The target is a bacterial nucleotidyltransferase, or possibly one domain of it. The site is a mostly helical surface where hydrophobic side chains lie among charged and polar ones.

Target sequence: MEGKNSRWQFRLKSHSDALASIEEIIPRYKDLNELEKDGLVQRFEFTVELVWKVMQDYLRETGYQGLSGPRPVIIQMGADGLIDPFMWNEILSTRNELSHIYDEDRSREHLDHIIFDYIPTLQQFQNKMLNLV

Starting nanobody sequence: QVQLVESGGGLVQAEGSLRLSCLVSGDVSRILTMGWYRQAPGKQREFVARINEYDITNYADSVRGRFTISKDNSKKTLYLQMGSLQPEDTAVYYCRLIADGDYWGQGTQVTVSS

This is the structural model for those sequences.
């Protein structure tokens, strides 16, 4: 019996679950308290961590080796025409800045970008990869 | 094929009002975000306003309180009501749609005379 999904397909499921957990929050975005905003940021960071690993697993299945870390993975996915590398570089940069921010005034601008730019980009990627299955 | 067609631009005196429309034509799947951007001569394109599928809106500081974004899903149309217009609002205004892809219109000229 075949039927085992590839590694990137299993990880795509985990990514989809993480993305869904963010989607539950979005309708209340204007009303989030500070703890809920922290939760949104944490869920975004975790979701981004999963997505580039989906990409890495996908590239390994197609024969790429030695792609270490998210930047080389994003570059190769962009070169293969599967993503817009400029948007994904912004996503990675925002994730990294959020990990180091202790100035809450700046995090509001990042939350707006997450809601209006980055979550849609993650949803687009999810749909694209599901169509490959 | 998805196309975005802006309309409603033109020449208006300062403190005047305009309403921009953006008609989405073609077969598009789930629309995630729609928005307006503008580009003045010699400047980079900048964000103006956007609305997502949950009707949550976001505005650039320079237009907050003067502009209102809205959409009519049944007509597949995005609107921008622009009030208290100033010469600094002079630009080409572009409609943007994020769905199964990232789509842009050709733009409509808004000119505000003093």
């Amino acid at each position: 019996m075949e039927g085992k999904n590839s590694r990137w397909q299993f990880r795509l499921k985990s990514h989809s679950d993480a993305l869904a957990s963010i989607e539950e929050i979005i309708p209340r975005y204007k009303d989030l308290n500070e703890l809920e905003k922290d939760g949104l940021v944490q869920r975004f960071e975790f979701t981004v961590e999963l997505v580039w690993k989906v990409m890495q697993d996908y590239l390994r299945e197609t024969g790429y080796q030695g792609l270490s870390g998210p930047r080389p993975v994003i570059i190769q996915m962009g070169a293969d025409g599967l993503i817009d590398p400029f948007m994904w570089n912004e996503i990675l940069s925002t994730r990294n800045e959020l990990s180091h921010i202790y100035d809450e005034d700046r995090s509001r601008e990042h939350l707006d970008h997450i809601i209006f730019d980055y979550i849609p980009t993650l949803q687009q990627f999810q749909n694209k990869m599901l169509n490959l299955v | 094929q998805v196309q975005l067609v802006e309309s409603g631009g033109g020449l208006v005196q300062a403190e005047g009002s305009l309403r921009l429309s953006c008609l989405v034509s073609g077969d598009v799947s789930r629309i995630l975000t729609m928005g307006w951007y503008r580009q003045a001569p010699g400047k980079q394109r900048e964000f103006v306003a956007r609305i997502n599928e949950y009707d949550i809106t976001n505005y650039a500081d320079s237009v907050r309180g003067r502009f209102t974004i809205s959409k009519d899903n049944s007509k597949k149309t995005l609107y921008l009501q622009m009030g208290s217009l100033q010469p600094e609002d002079t630009a080409v205004y572009y409609c943007r749609l994020i769905a199964d892809g990232d789509y842009w219109g050709q733009g409509t000229q808004v000119t505000v005379s003093s």

All structures and binding outcomes here are computed predictions, and none comes from an experiment. Numbering runs sequentially along each chain, without an antibody scheme.

In the starting model, the nanobody's second binding loop, CDR2, covers the target's Ile26, Pro27 and Phe116, while CDR1 and CDR3 meet the target helix at Pro120, Gln123 and Gln124. Every mutation is made in the current lead, meaning the best nanobody so far, which is initially the starting design.

## Mutant 1: positions 33 and 100

Threonine 33 in CDR1 grazes the target's Phe116 and Pro120, and aspartate 100 in CDR3 grazes its Gln124. Is changing threonine 33 to alanine and aspartate 100 to tyrosine an upgrade for binding?

Prediction: No, it's a large downgrade. The model finds no reliable placement for this mutant, so there are no contacts to show which mutation is responsible.

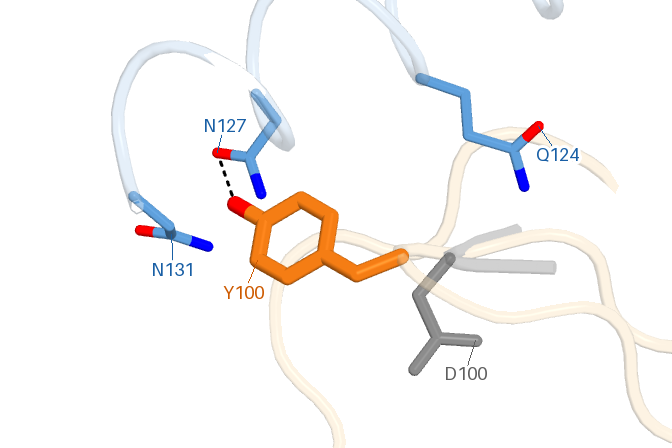
Aspartate 100 to tyrosine, with the old side chain gray, the new one orange and the target's Gln124, Asn127 and Asn131 blue. These views use one predicted model apiece and draw its polar contacts as dashes; the text goes by what most predictions agree on, which may be fewer bonds.

## Mutant 2: positions 33, 56 and 57

Isoleucine 56 in CDR2 rests against the target's Ile26, Pro27, Tyr29, Lys30 and Phe116, while threonines 33 and 57 make only light contact. How should a mutant changing threonine 33 to serine, isoleucine 56 to glycine and threonine 57 to isoleucine rank?

Prediction: Far below the current lead. No dependable complex emerges. Glycine has no side chain, so lost hydrophobic packing is a plausible cause.

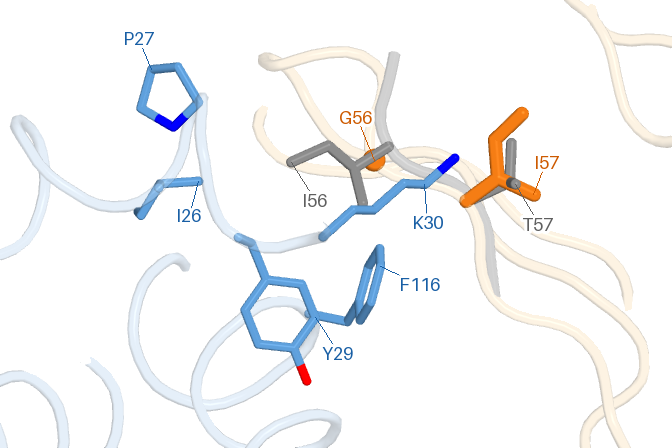
Isoleucine 56 to glycine and threonine 57 to isoleucine, overlaid on the lead's pose near the target's Ile26, Tyr29, Lys30 and Phe116.

## Mutant 3: positions 58 and 96

Asparagine 58 in CDR2 hydrogen-bonds to the target's Asp112 and leans on its Phe116. Arginine 96 in CDR3 just reaches the target's Asp117. How does affinity compare after changing asparagine 58 to methionine and arginine 96 to lysine?

Prediction: It falls far short of the current lead. The binding position becomes uncertain, leaving the cause unexplained.

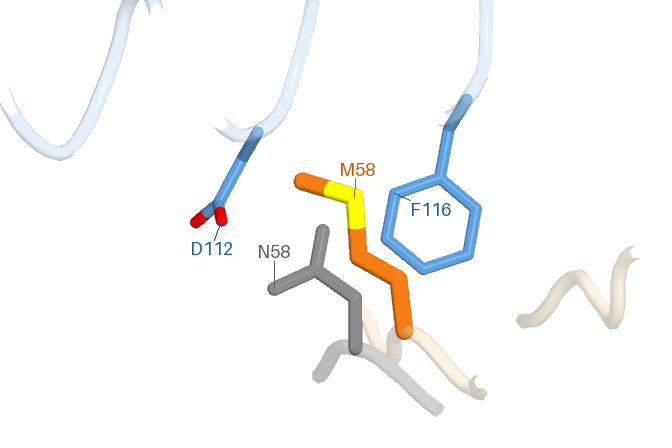
Asparagine 58 to methionine, beside the target's Asp112 and Phe116.

## Mutant 4: positions 32, 50 and 101

Leucine 32 in CDR1 sits against the target's Pro120 and Gln123. Arginine 50 in CDR2 lies on the target's Phe116 and forms a salt bridge with its Asp117, while glycine 101 in CDR3 brushes its Gln124. Is changing leucine 32 to isoleucine, arginine 50 to methionine and glycine 101 to glutamine an upgrade?

Prediction: No, it's a steep downgrade. The mutant has no convincing fit. Uncharged methionine cannot keep the salt bridge, which may contribute.

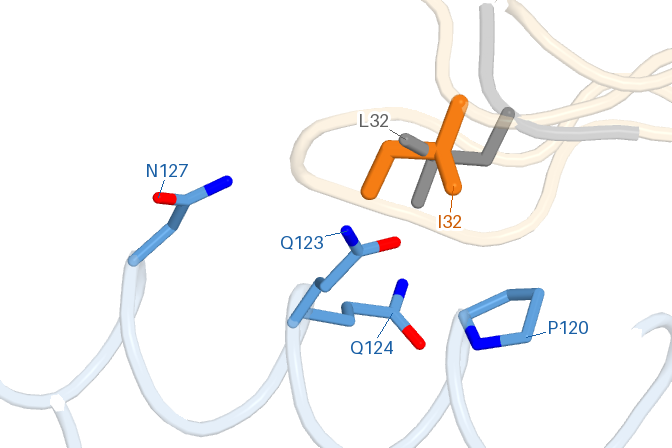
Leucine 32 to isoleucine, near the target's Pro120, Gln123 and Gln124.

## Mutant 5: positions 32 and 56

Leucine 32 covers the target's Pro120, and isoleucine 56 covers the patch around its Ile26. Where does changing both to valine rank for binding?

Prediction: Far below the current lead. The model cannot place it with confidence. Valine is hydrophobic but one carbon smaller, which suggests that reach matters at one or both positions.

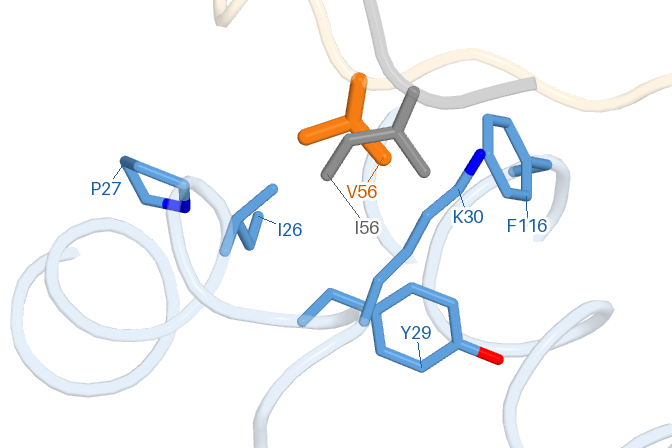
Isoleucine 56 to valine, among the target's Ile26, Pro27, Tyr29, Lys30 and Phe116.

## Mutant 6: positions 32, 101 and 102

Aspartate 102 in CDR3 has no consistent partner, while leucine 32 meets the target's Pro120 and Gln123 and glycine 101 skims its Gln124. How does affinity fare on changing leucine 32 to isoleucine, glycine 101 to glutamine and aspartate 102 to tyrosine?

Prediction: It falls far short of the current lead, with no trustworthy arrangement. The two mutations shared with mutant 4 are suspects, but neither is tested alone.

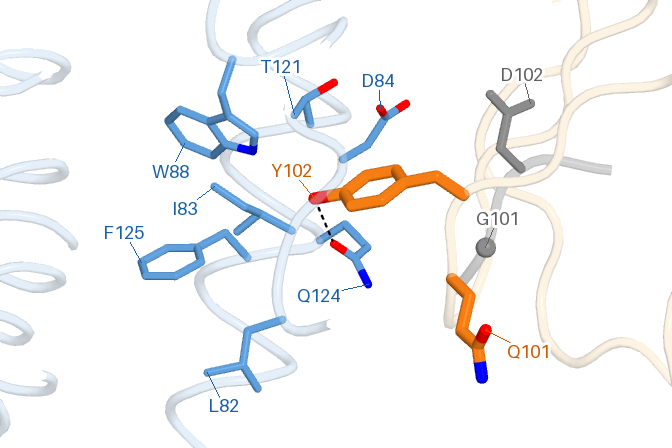
Aspartate 102 to tyrosine and glycine 101 to glutamine, with the target's Trp88, Thr121, Gln124 and Phe125.

## Mutant 7: positions 54 and 56

Tyrosine 54 and isoleucine 56, both in CDR2, press on the target's Ile26 and Pro27. Is changing tyrosine 54 to arginine and isoleucine 56 to glutamate an upgrade?

Prediction: No, it's a major downgrade. No clear binding mode appears. Burying a charge means stripping away its water, and this nonpolar patch probably offers little in return.

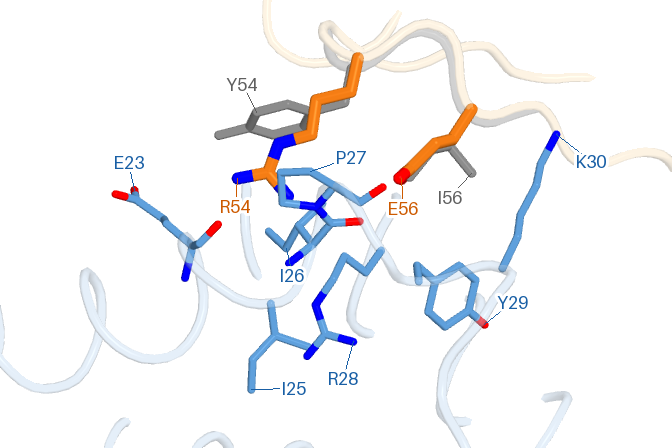
Tyrosine 54 to arginine and isoleucine 56 to glutamate, overlaid on the lead's pose near the target's Ile26, Pro27 and Lys30.

## Mutant 8: positions 50 and 53

Arginine 50 pairs with the target's Asp117, and glutamate 53 in CDR2 lightly touches its Gln123. How should changing arginine 50 to lysine and glutamate 53 to serine rank?

Prediction: Far below the current lead. Its placement is unresolved. Lysine keeps the charge, so arginine's longer reach and flat, hydrogen-bonding tip may matter too.

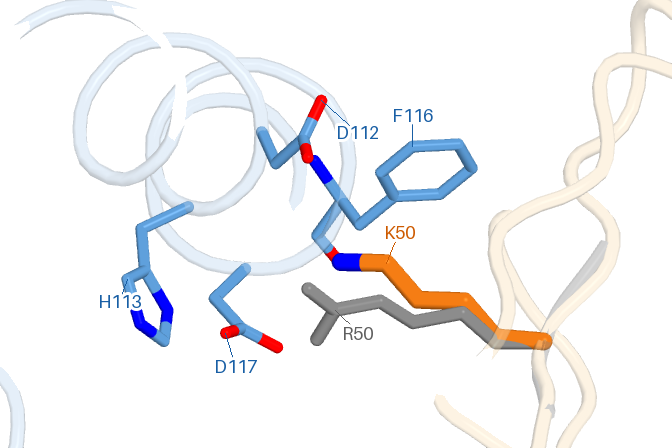
Arginine 50 to lysine, overlaid on the lead's pose beside the target's Phe116 and Asp117.

## Mutant 9: positions 32, 50 and 102

Leucine 32 contacts the target's Pro120 and Gln123, arginine 50 contacts its Phe116 and Asp117, and aspartate 102 lacks a steady partner. How does affinity compare after changing leucine 32 to glutamine, arginine 50 to lysine and aspartate 102 to asparagine?

Prediction: It falls far short of the current lead. No reliable complex forms in the model. Lysine is again a possible cause, as is polar glutamine facing a proline ring.

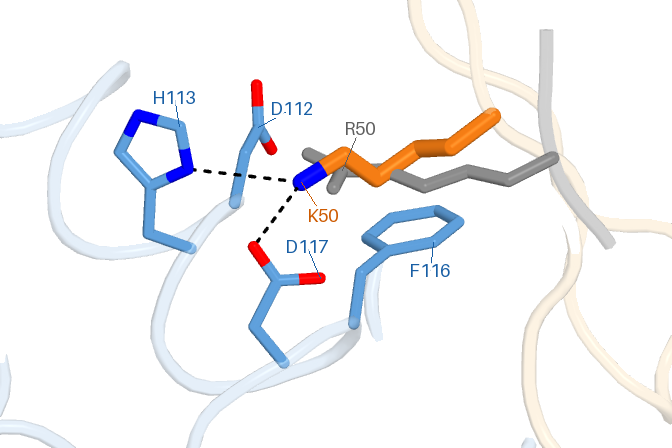
Arginine 50 to lysine, near the target's Asp112, His113, Phe116 and Asp117.

## Mutant 10: positions 32 and 58

Leucine 32 lies against the target's Pro120 and Gln123, and asparagine 58 engages its Asp112 and Phe116. Is changing leucine 32 to methionine and asparagine 58 to arginine an upgrade?

Prediction: No, it's a large downgrade. The docking is uncertain. Both replacements are longer and more flexible, and may fit these spaces poorly.

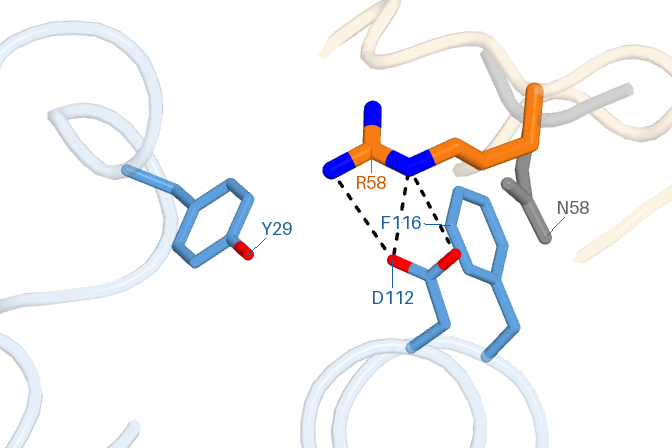
Asparagine 58 to arginine, with the target's Tyr29, Asp112 and Phe116.

## Mutant 11: positions 56, 100 and 101

Isoleucine 56 spans the target's Ile26 and Phe116 patch, while aspartate 100 and glycine 101 only skim its Gln124. Where does changing isoleucine 56 to leucine, aspartate 100 to phenylalanine and glycine 101 to asparagine rank?

Prediction: Above the current lead, so all three mutations carry forward. Leu56 keeps contact with the target's Ile26, Tyr29 and Phe116, Phe100 settles against its Asn127, and Asn101 stays peripheral. The nanobody's Asp102 gains a hydrogen bond to the target's Gln124, while its Asn58 loses the one to the target's Asp112. A better engaged CDR3 may explain the gain, though no mutation is isolated.

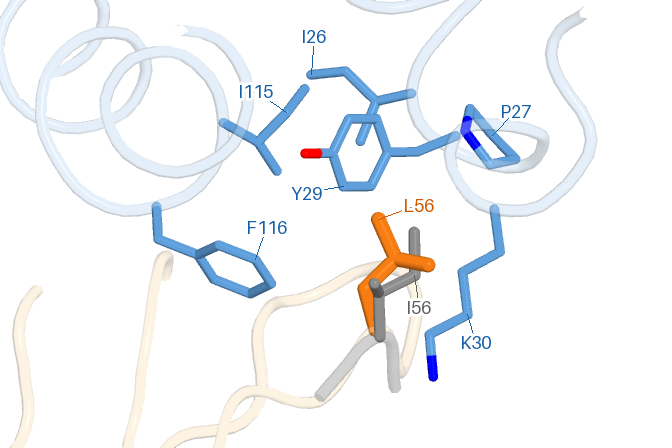
Isoleucine 56 to leucine, among the target's Ile26, Tyr29, Ile115 and Phe116.

## Mutant 12: positions 33 and 58

Threonine 33 hardly reaches the target's Phe116 and Pro120, and asparagine 58 rests on that same Phe116. How does affinity compare after changing threonine 33 to glutamate and asparagine 58 to aspartate?

Prediction: It outperforms the current lead and replaces it. Glu33 now lies against the target's Phe116. Asp58 also touches that ring, but sits near the target's negatively charged Asp112. Added packing from the longer residue at 33 may outweigh the repulsion.

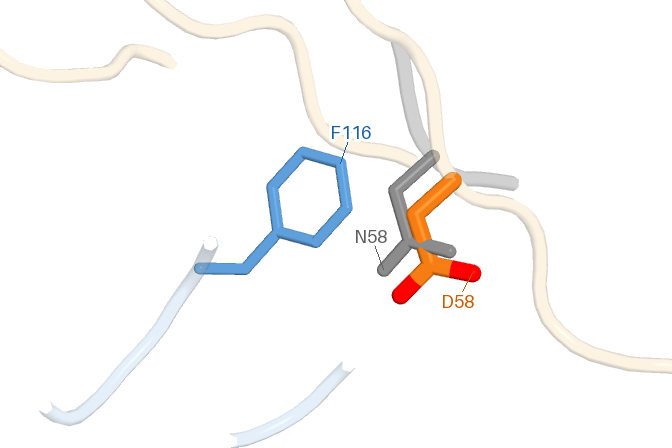
Asparagine 58 to aspartate, beside the target's Phe116.

## Mutant 13: positions 50, 54 and 100

Arginine 50 bridges to the target's Asp117, tyrosine 54 covers its Ile26 and Pro27, and phenylalanine 100 now meets its Asn127 and Lys128. Is changing arginine 50 to serine, tyrosine 54 to arginine and phenylalanine 100 to glutamate an upgrade?

Prediction: No, it's a severe downgrade. The model offers no credible fit, probably because a salt bridge and two aromatic side chains are removed together.

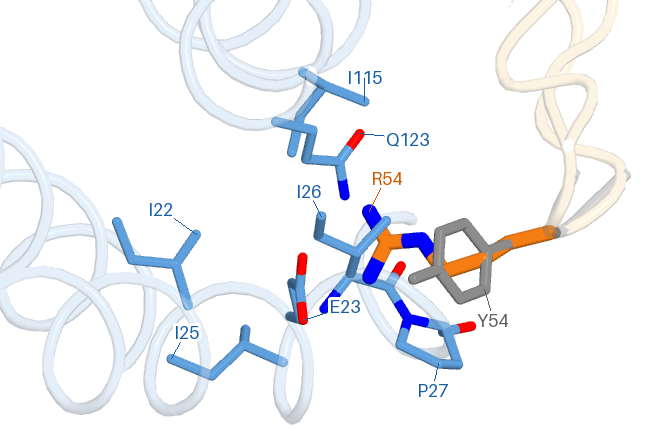
Tyrosine 54 to arginine, overlaid on the lead's pose near the target's Glu23, Ile26 and Pro27.

## Mutant 14: positions 33 and 100

Glutamate 33 touches the target's Phe116, and phenylalanine 100 lies along its Asn127 and Lys128. How should changing glutamate 33 to glutamine and phenylalanine 100 to tryptophan rank?

Prediction: Above the current lead, and both mutations are kept. Gln33 retains the packing and adds a hydrogen bond to the backbone of the target's Phe116, plausibly because an amide can donate one where a carboxylate cannot. Trp100 spreads its larger ring system over the target's Gln123, Gln124 and Asn127. Either change could supply the gain.

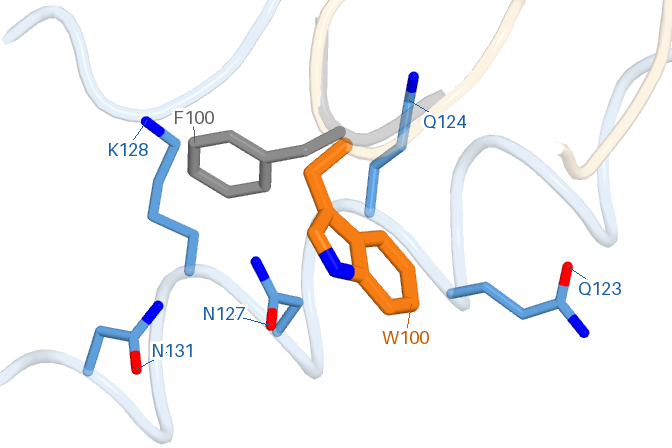
Phenylalanine 100 to tryptophan, with the target's Gln123, Gln124, Asn127 and Lys128.

## Mutant 15: positions 32 and 99

Leucine 32 still covers the target's Pro120 and Gln123, and the backbone of alanine 99 in CDR3 hydrogen-bonds to the target's Gln124. How does affinity fare on changing leucine 32 to phenylalanine and alanine 99 to proline?

Prediction: It falls far short of the current lead. Pro99 keeps the bond, but Phe32 trades the target's Pro120 for Gln124. The nanobody's Arg30 gains a salt bridge to the target's Glu23, and its Glu53 bonds to the target's Gln123 while nearing that like-charged glutamate. Its Asn52 and Trp100 lose the target's Phe116 and Gln123, respectively. The bulky ring may disturb the surrounding fit.

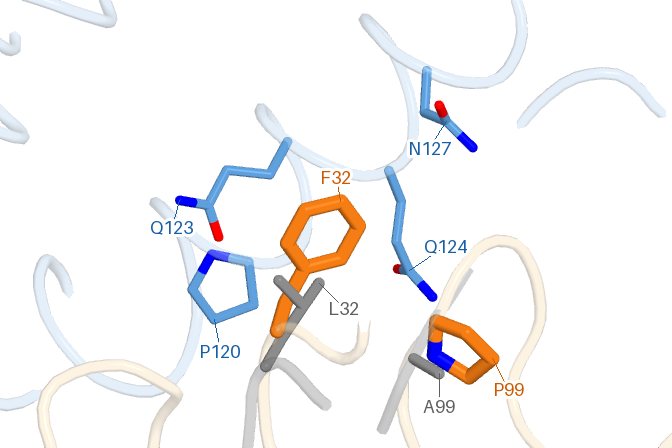
Leucine 32 to phenylalanine and alanine 99 to proline, near the target's Pro120, Gln123 and Gln124.

## Mutant 16: positions 32 and 58

Leucine 32 rests on the target's Pro120 and Gln123, and aspartate 58 touches its Phe116 near Asp112. Is changing leucine 32 to tyrosine and aspartate 58 to asparagine an upgrade?

Prediction: No, it's a downgrade. Asn58 keeps its packing without the repulsion, but Tyr32 leaves the target's Pro120, and the nanobody's Asn52 and Trp100 lose the same contacts as in mutant 15. New contacts from its Arg30, Glu53 and Ile98 apparently do not compensate. The repeated pattern suggests that rings suit position 32 poorly.

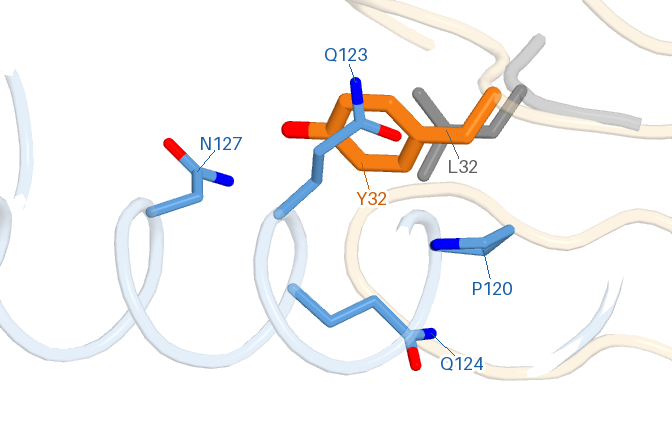
Leucine 32 to tyrosine, near the target's Pro120, Gln123 and Gln124.

## Mutant 17: positions 50 and 101

Arginine 50 engages the target's Phe116 and Asp117, while asparagine 101 grazes its Gln124. Where does changing both to glycine rank?

Prediction: Far below the current lead. Gly50 loses the salt bridge and scarcely reaches the target's Phe116, and the nanobody shifts position. Gly101 makes the same light contact as before, so losing arginine is the likelier cause.

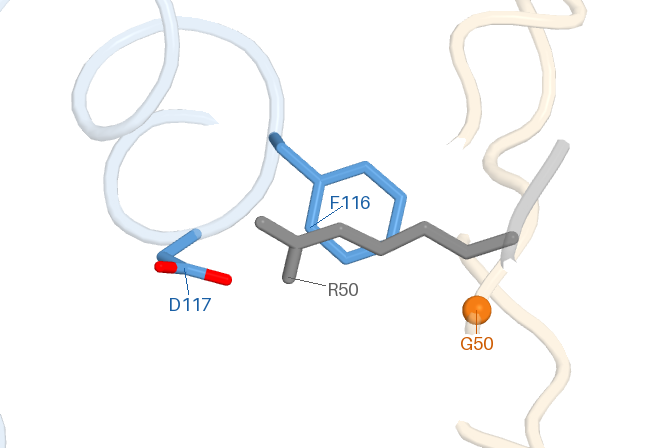
Arginine 50 to glycine, beside the target's Phe116 and Asp117.

## Reading the interface

The best design overall is mutant 14, which has a confidently modelled interface and is predicted to bind far better than the start. It carries Gln33, Leu56, Asp58, Trp100 and Asn101.

Final sequence: QVQLVESGGGLVQAEGSLRLSCLVSGDVSRILQMGWYRQAPGKQREFVARINEYDLTDYADSVRGRFTISKDNSKKTLYLQMGSLQPEDTAVYYCRLIAWNDYWGQGTQVTVSS

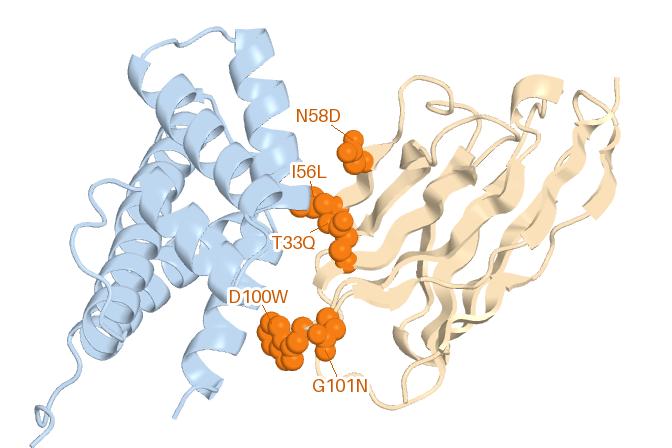
The final complex, with the target pale blue, the nanobody pale orange and the side chains that differ from the start as orange spheres.

Because every mutant combines mutations, the lessons for single positions are inferences. The predictions favor surrounding the target's Phe116 with the nanobody's Gln33, Arg50, Asn52, Leu56 and Asp58. Arginine at 50 also pairs with the target's Asp117, and glutamine at 33 reaches the target backbone. Aspartate at 58 is tolerated despite a nearby like charge.

On either side, the predictions favor well-sized hydrophobic groups: Tyr54 and Leu56 over the target's Ile26 patch, Leu32 on its Pro120, and a large aromatic at 100 along its Gln123, Gln124 and Asn127. The nanobody's Asp102 and Ala99 backbone add hydrogen bonds to the target's Gln124. The changes to avoid, on these predictions, are replacing Arg50 or Leu32 even conservatively, shrinking positions 33 or 56, and putting charges at 54, 56 or 100.